User: Which surface of this RidA family protein does the nanobody cover?

Target: MARTALILGKPLEITVPFSLGVTSSGRLLHTAGITARDAEGEVVGEGDMRAQVAQCFANLADILEHAATSFDKVVKFTIFTTDIDRFNRDTRDIRFPYFSGRPAATLVEVRRLVDPRMLVEIEAIVCLD

Starting nanobody: DVQLVESGGGSVQAGGSLRLSCAASGRGFSIALMAWFRQAPGKEREFVVAIKLSNGTTSYADSVKGRFTISVDNAKDTVYLQMNSLKPEDTAVYYCAALAVRIETDQALTYWGLGTQVTVSS

A model of the two together, with the target as the first chain:
Amino acid sequence: MARTALILGKPLEITVPFSLGVTSSGRLLHTAGITARDAEGEVVGEGDMRAQVAQCFANLADILEHAATSFDKVVKFTIFTTDIDRFNRDTRDIRFPYFSGRPAATLVEVRRLVDPRMLVEIEAIVCLD
Amino acid sequence: DVQLVESGGGSVQAGGSLRLSCAASGRGFSIALMAWFRQAPGKEREFVVAIKLSNGTTSYADSVKGRFTISVDNAKDTVYLQMNSLKPEDTAVYYCAALAVRIETDQALTYWGLGTQVTVSS
Repeated sequence: MARTALILGKPLEITVPFSLGVTSSGRLLHTAGITARDAEGEVVGEGDMRAQVAQCFANLADILEHAATSFDKVVKFTIFTTDIDRFNRDTRDIRFPYFSGRPAATLVEVRRLVDPRMLVEIEAIVCLD
Repeated sequence: DVQLVESGGGSVQAGGSLRLSCAASGRGFSIALMAWFRQAPGKEREFVVAIKLSNGTTSYADSVKGRFTISVDNAKDTVYLQMNSLKPEDTAVYYCAALAVRIETDQALTYWGLGTQVTVSS
């Protein structure tokens, strides 16, 4: 099997949208850290966590479409944010649809991203086979 | 999709017993984990008990250990919760939940029942 989300049988697994682990084999797409830049490279949605998260996933969708894969094939998301409370609380409705494959996930707060206007950066590892 | 239907809720005096059941239905899924959660008015939903269907491993919240017992009838895809020595603090809506894997895609999904009321009078 190319991709398998693990189920350990812990009660936590029922209440979260992610898997505690995912095994994968075959070709993997490793994205860059994706930020809320538009096609010209400008940061959009300054001060607006929801707008930036939406843009990050739109930019990821472009990459996945180009690679002929989909969000249900994501092995792992890693999410860096400058405001973890706003991210975690305020963006569930726009980010959870992209967790449809129950990928592994890491969410951490960082002091800053490369541009101080950036509130969030997302990278993904995606199974291609 | 998997549907979960709870039954067996009701009112009982403190010290009494109730038996809840949760019947799972659906095609193309393998149920990996079934659990009971409960929510009292004004409180967050809390874990009660879980059972891993592959090997029967159970996990109980400390507040119910020794009083509640989970069991499964694999032939009927039904999970039972025997609740003995009930206390007023056990009063809550009890929800059945399952983590199920779609056989075609290996995609794991969480399903929740609509809940059944348990009321324990002093």

Model: It covers the target's N-terminal stretch, including Ile7, Pro11 and Ile14, and a loop carrying Ser100 and Arg102. Numbering is sequential along each chain, and every mutation is in the nanobody. All structures, and all verdicts on binding, come from computation rather than measurement.

User: What does p.Asp106Gly/p.Ala108Pro do in CDR3?

Model: Asp106 starts against target Met1, and Ala108 against target Arg102. The predicted effect is positive, making this the incumbent, the best design so far. Gly106 only grazes the target, while Pro108 adds contact with target Ala5. Proline may stiffen the loop, though neither mutation is isolated.

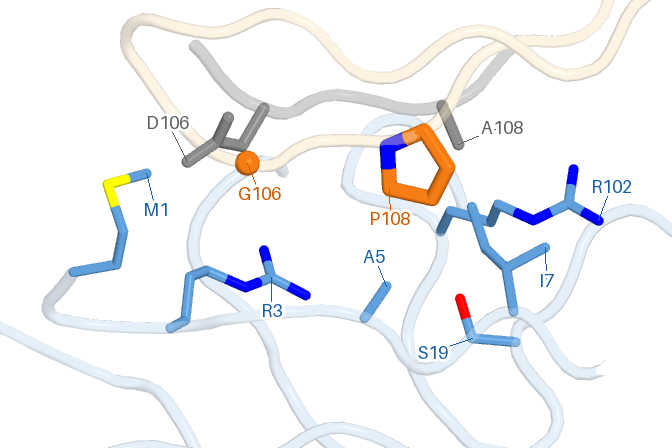
Mutations p.Asp106Gly/p.Ala108Pro near target Met1, Ala5 and Arg102, with old side chains gray, new ones orange and target residues blue. Throughout, dashed lines are the polar contacts of just the one model drawn; some don't hold up in repeat predictions, and the text doesn't count them.

User: How about p.Ala32Met/p.Val101Gly?

Model: Ala32 in CDR1 rests on target Ile7, which Val101 in CDR3 brushes. The pair is computed to be unfavorable. No reliable binding pose emerges, so crowding by methionine and loosening by glycine are only guesses.

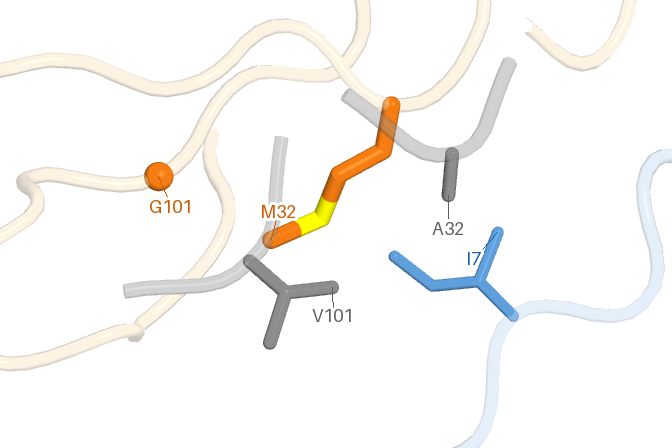
Mutations p.Ala32Met/p.Val101Gly beside target Ile7.

User: And p.Leu33Ile/p.Pro108Asp?

Model: Leu33 in CDR1 lies against target Gly9 and Ile14, and Pro108 against target Ala5 and Arg102. This variant comes out behind in the prediction. Its placement is uncertain, and either altered branching or the lost ring could be responsible.

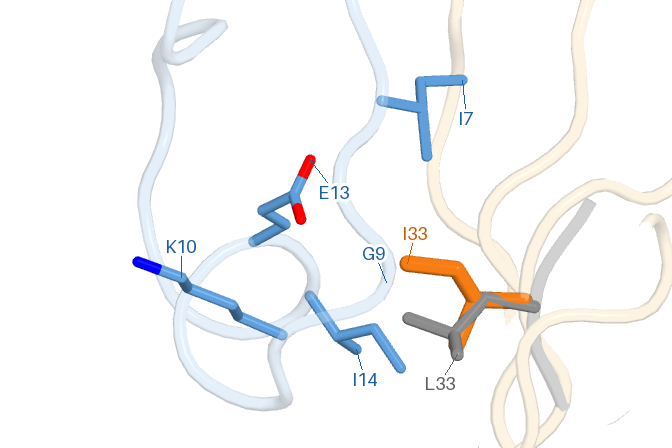
Mutation p.Leu33Ile near target Gly9 and Ile14.

User: What happens with p.Ser59Ala/p.Pro108Asp?

Model: Ser59 in CDR2 touches target Pro11, and Pro108 meets target Ala5 and Arg102. The variant is predicted to bind more weakly, with no dependable pose. Aspartate is common to both setbacks at 108, suggesting it suits the site poorly despite the nearby arginine, although it never appears alone.

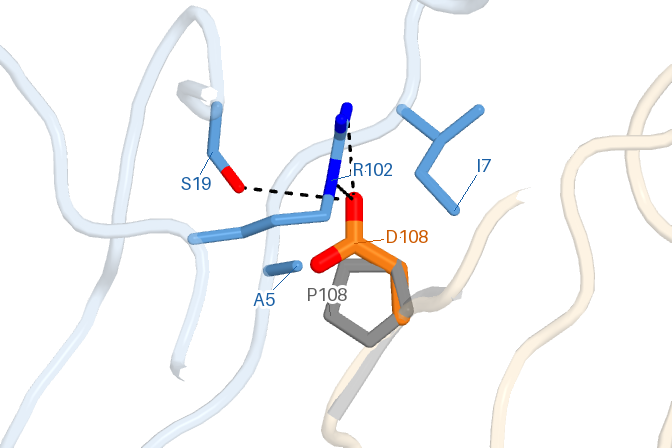
Mutation p.Pro108Asp near target Ala5 and Arg102.

User: What about p.Ala32Pro/p.Leu33Asn?

Model: These CDR1 neighbors cover target Ile7, Gly9 and Ile14. The predicted effect is strongly negative, and the complex is poorly defined. Proline may distort the loop, or polar asparagine may be a poor partner for the target's isoleucine.

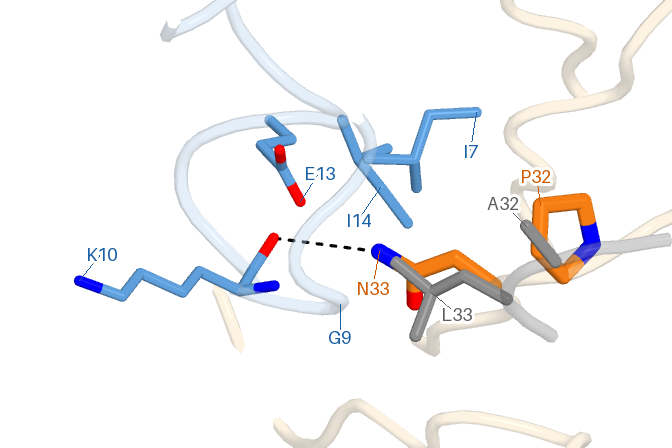
Mutations p.Ala32Pro/p.Leu33Asn near target Ile7, Gly9 and Ile14.

User: How does p.Val101Trp fare?

Model: Val101 has only glancing contact with target Ile7. Tryptophan is predicted to destabilize the complex. There is no trustworthy pose to inspect, but the large ring may not fit.

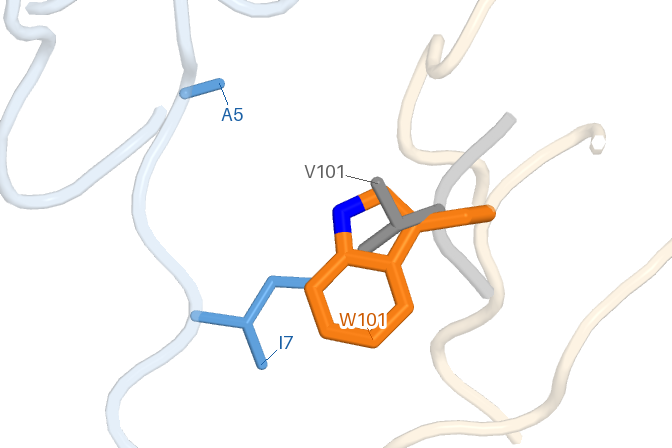
Mutation p.Val101Trp near target Ala5 and Ile7.

User: And p.Leu33Arg?

Model: Leu33 sits against target Gly9 and Ile14. Arginine comes out far behind in the prediction, without a credible docking arrangement. This single mutation suggests that a long, charged side chain cannot replace leucine's nonpolar fit.

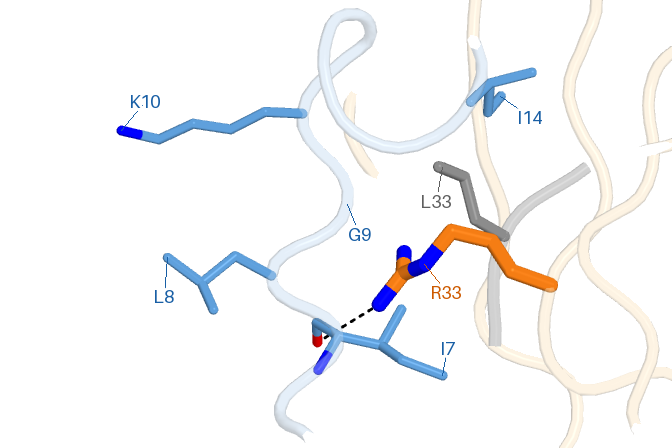
Mutation p.Leu33Arg near target Gly9, Lys10 and Ile14.

User: What does p.Ala97Leu/p.Leu99Met do?

Model: In CDR3, Ala97 skims target Ile14 and Leu99 leans on target Ile7. The pair is computed to be highly unfavorable, and the pose is unresolved. Both replacements are hydrophobic, so size or shape is the likelier problem.

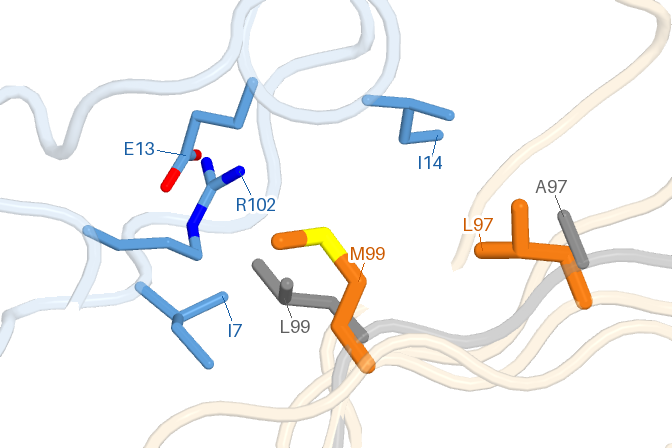
Mutations p.Ala97Leu/p.Leu99Met near target Ile7 and Ile14.

User: How about p.Gln107Leu?

Model: Gln107 hydrogen-bonds to the backbone of target Ser100. Leucine is predicted to stabilize the complex and joins the incumbent. It settles against target Gly101, while the glutamine's bond disappears, as does one between nanobody Thr110 and target Arg102. Nonpolar packing may be worth more here than those bonds.

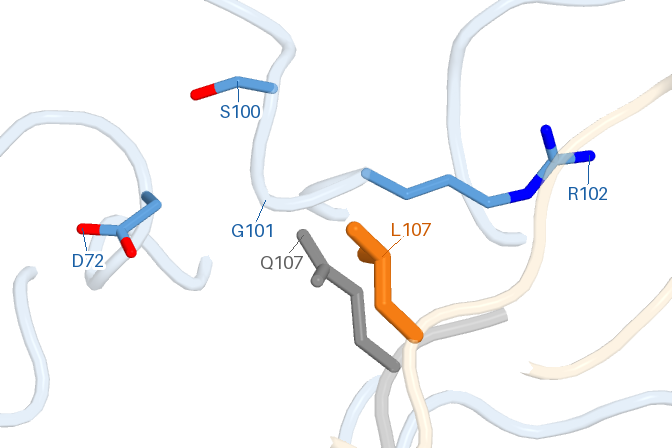
Mutation p.Gln107Leu near target Ser100, Gly101 and Arg102.

User: And p.Ala35Ile/p.Leu99Asn?

Model: Ala35 in CDR1 contacts target Ile14, and Leu99 contacts target Ile7. The variant is predicted to bind much more weakly and cannot be placed reliably. Added bulk at 35 or the loss of leucine at 99 could spoil this hydrophobic patch.

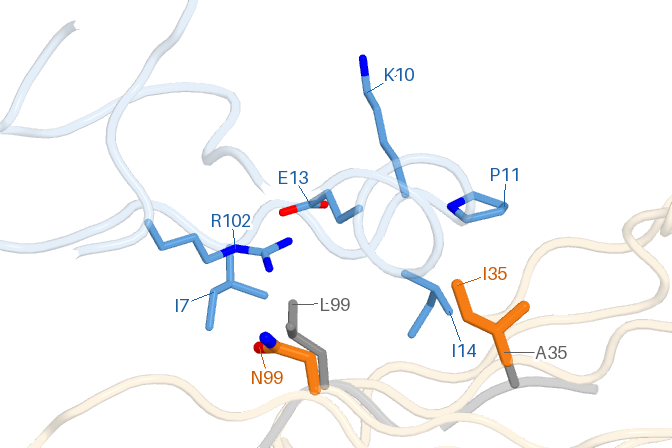
Mutations p.Ala35Ile/p.Leu99Asn, overlaid on the earlier design's pose, near target Ile7 and Ile14.

User: What happens with p.Arg102Asn/p.Thr110Gly?

Model: The nanobody's own Arg102 has no lasting target contact, while Thr110 touches target Ile14 and hydrogen-bonds to its backbone. The pair comes out ahead in the prediction and becomes the incumbent.

Asn102 also makes no steady contact, and Gly110 only brushes the target. Nanobody Ala50, Leu99 and Val101 gain contact with target Pro11, Glu13 and Ile7 respectively, while nanobody Ala32, Phe37 and Lys52 each lose some. The interface may be reseating, but neither mutation can be credited alone.

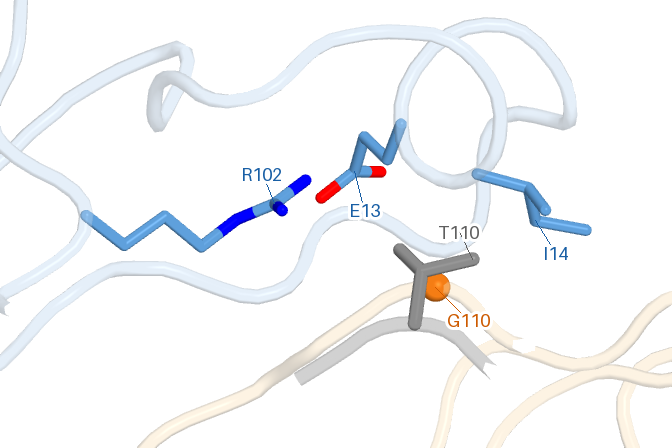
Mutation p.Thr110Gly near target Glu13, Ile14 and Arg102.

User: What about p.Leu109Tyr?

Model: Leu109 just reaches target Arg102. Tyrosine is computed to be favorable and is carried forward. It hydrogen-bonds to the backbone of target Ser100. Nanobody Pro108 gains a backbone hydrogen bond to target Arg102 and Leu99 reaches target Ile14, though Ala50 leaves target Pro11. The ring may seat CDR3 better against the target's loop.

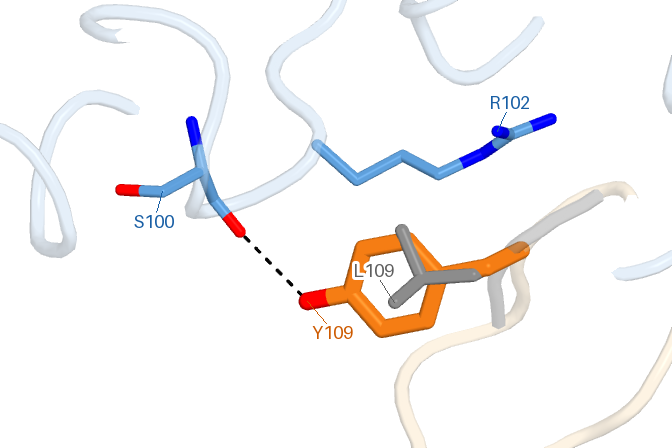
Mutation p.Leu109Tyr beside target Ser100 and Arg102.

User: And p.Leu99Ile?

Model: Leu99 now lies against target Glu13 and Ile14. The predicted effect is sharply negative. Isoleucine keeps those contacts and adds target Ile7, but nanobody Leu33 and Phe37 lose target Pro11, and Val101 loses target Ile7. Despite gains elsewhere, branching nearer the backbone seems to shift the interface into a poorer fit.

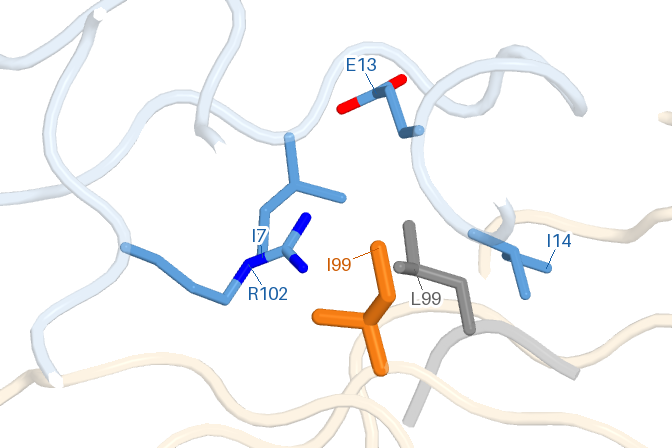
Mutation p.Leu99Ile near target Ile7, Glu13 and Ile14.

User: How does p.Tyr109Phe compare?

Model: Tyr109 hydrogen-bonds to the backbone of target Ser100. The predicted effect is roughly neutral, so the incumbent keeps tyrosine. Phenylalanine rests against target Ser100 and Arg102, while nanobody Val101 loses target Ile7. The ring therefore appears to matter more than the hydroxyl.

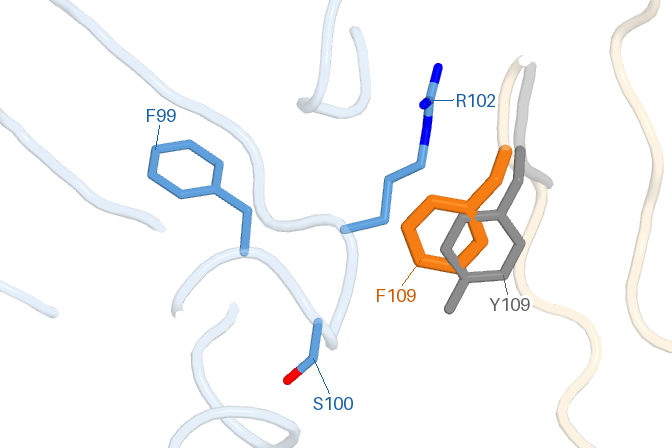
Mutation p.Tyr109Phe near target Phe99, Ser100 and Arg102.

User: What does p.Tyr109Asp/p.Gly110Leu do?

Model: Tyr109 bonds to target Ser100, and Gly110 lightly touches target Ile14 and Arg102. The pair is predicted to destabilize the complex severely. Asp109 loses the bond and scarcely reaches target Arg102, while Leu110 presses against target Ile14. Nanobody Leu33 and Phe37 again lose target Pro11, and Leu99 loses target Glu13. The missing ring, the added bulk or both may displace the binder.

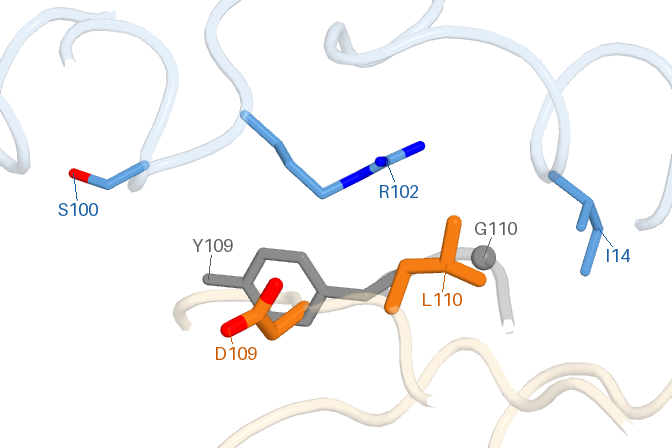
Mutations p.Tyr109Asp/p.Gly110Leu near target Ile14, Ser100 and Arg102.

User: And p.Leu33Thr/p.Leu99Arg?

Model: Leu33 spans target Gly9, Pro11 and Ile14, and Leu99 meets target Glu13 and Ile14. The variant is predicted to bind far more weakly, with no convincing pose. Any attraction between arginine and the target's glutamate probably cannot repay the loss of both leucines.

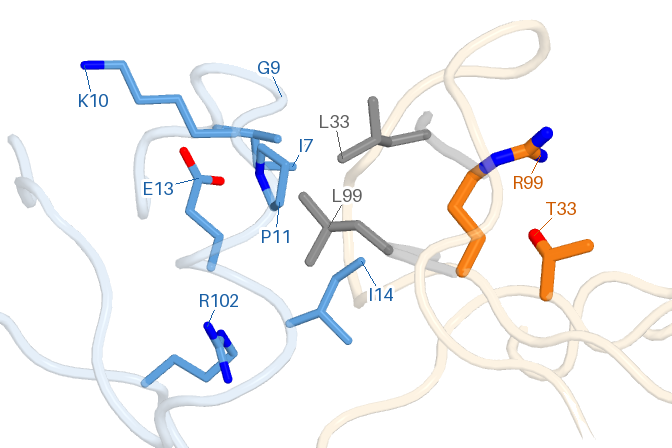
Mutations p.Leu33Thr/p.Leu99Arg near target Gly9, Pro11, Glu13 and Ile14.

User: Which design is best overall?

Model: The incumbent, carrying p.Arg102Asn/p.Asp106Gly/p.Gln107Leu/p.Ala108Pro/p.Leu109Tyr/p.Thr110Gly, all in CDR3. It comes out far ahead of the start in the prediction, with a confidently modelled interface.

Its sequence: DVQLVESGGGSVQAGGSLRLSCAASGRGFSIALMAWFRQAPGKEREFVVAIKLSNGTTSYADSVKGRFTISVDNAKDTVYLQMNSLKPEDTAVYYCAALAVNIETGLPYGYWGLGTQVTVSS

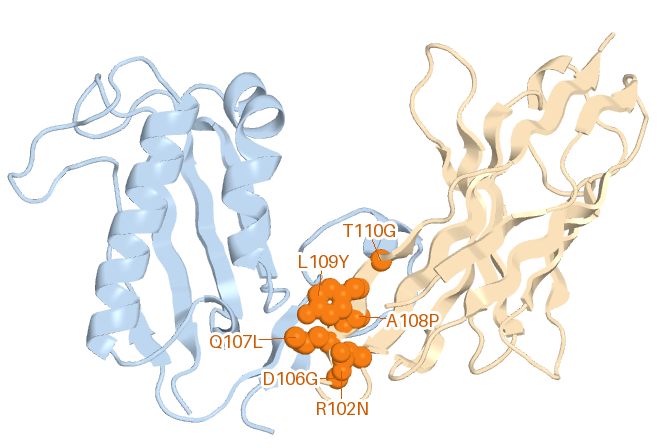
The whole final complex, with the target pale blue, the nanobody pale orange and side chains that differ from the start as orange spheres.

User: So what does this target want from a binder?

Model: The predictions favor closely fitted nonpolar side chains over target Ile7, Pro11 and Ile14. Nanobody Leu33 and Leu99 appear central, since every variant replacing either falls behind. Ala97, Val101 and the framework aromatics Phe37, Phe47 and Trp112 complete that surface.

Against the target's Ser100 to Arg102 loop, they favor leucine at nanobody position 107 and an aromatic ring at 109. Proline at 108 and glycines at 106 and 110 also belong to the best design, though each arrives paired with another mutation.

They disfavor arginine at 33, tryptophan at 101 and even isoleucine at 99. With less certainty, because the evidence comes from pairs, they also argue against aspartate at 108 or 109 and extra bulk at 32, 35, 97 or 110.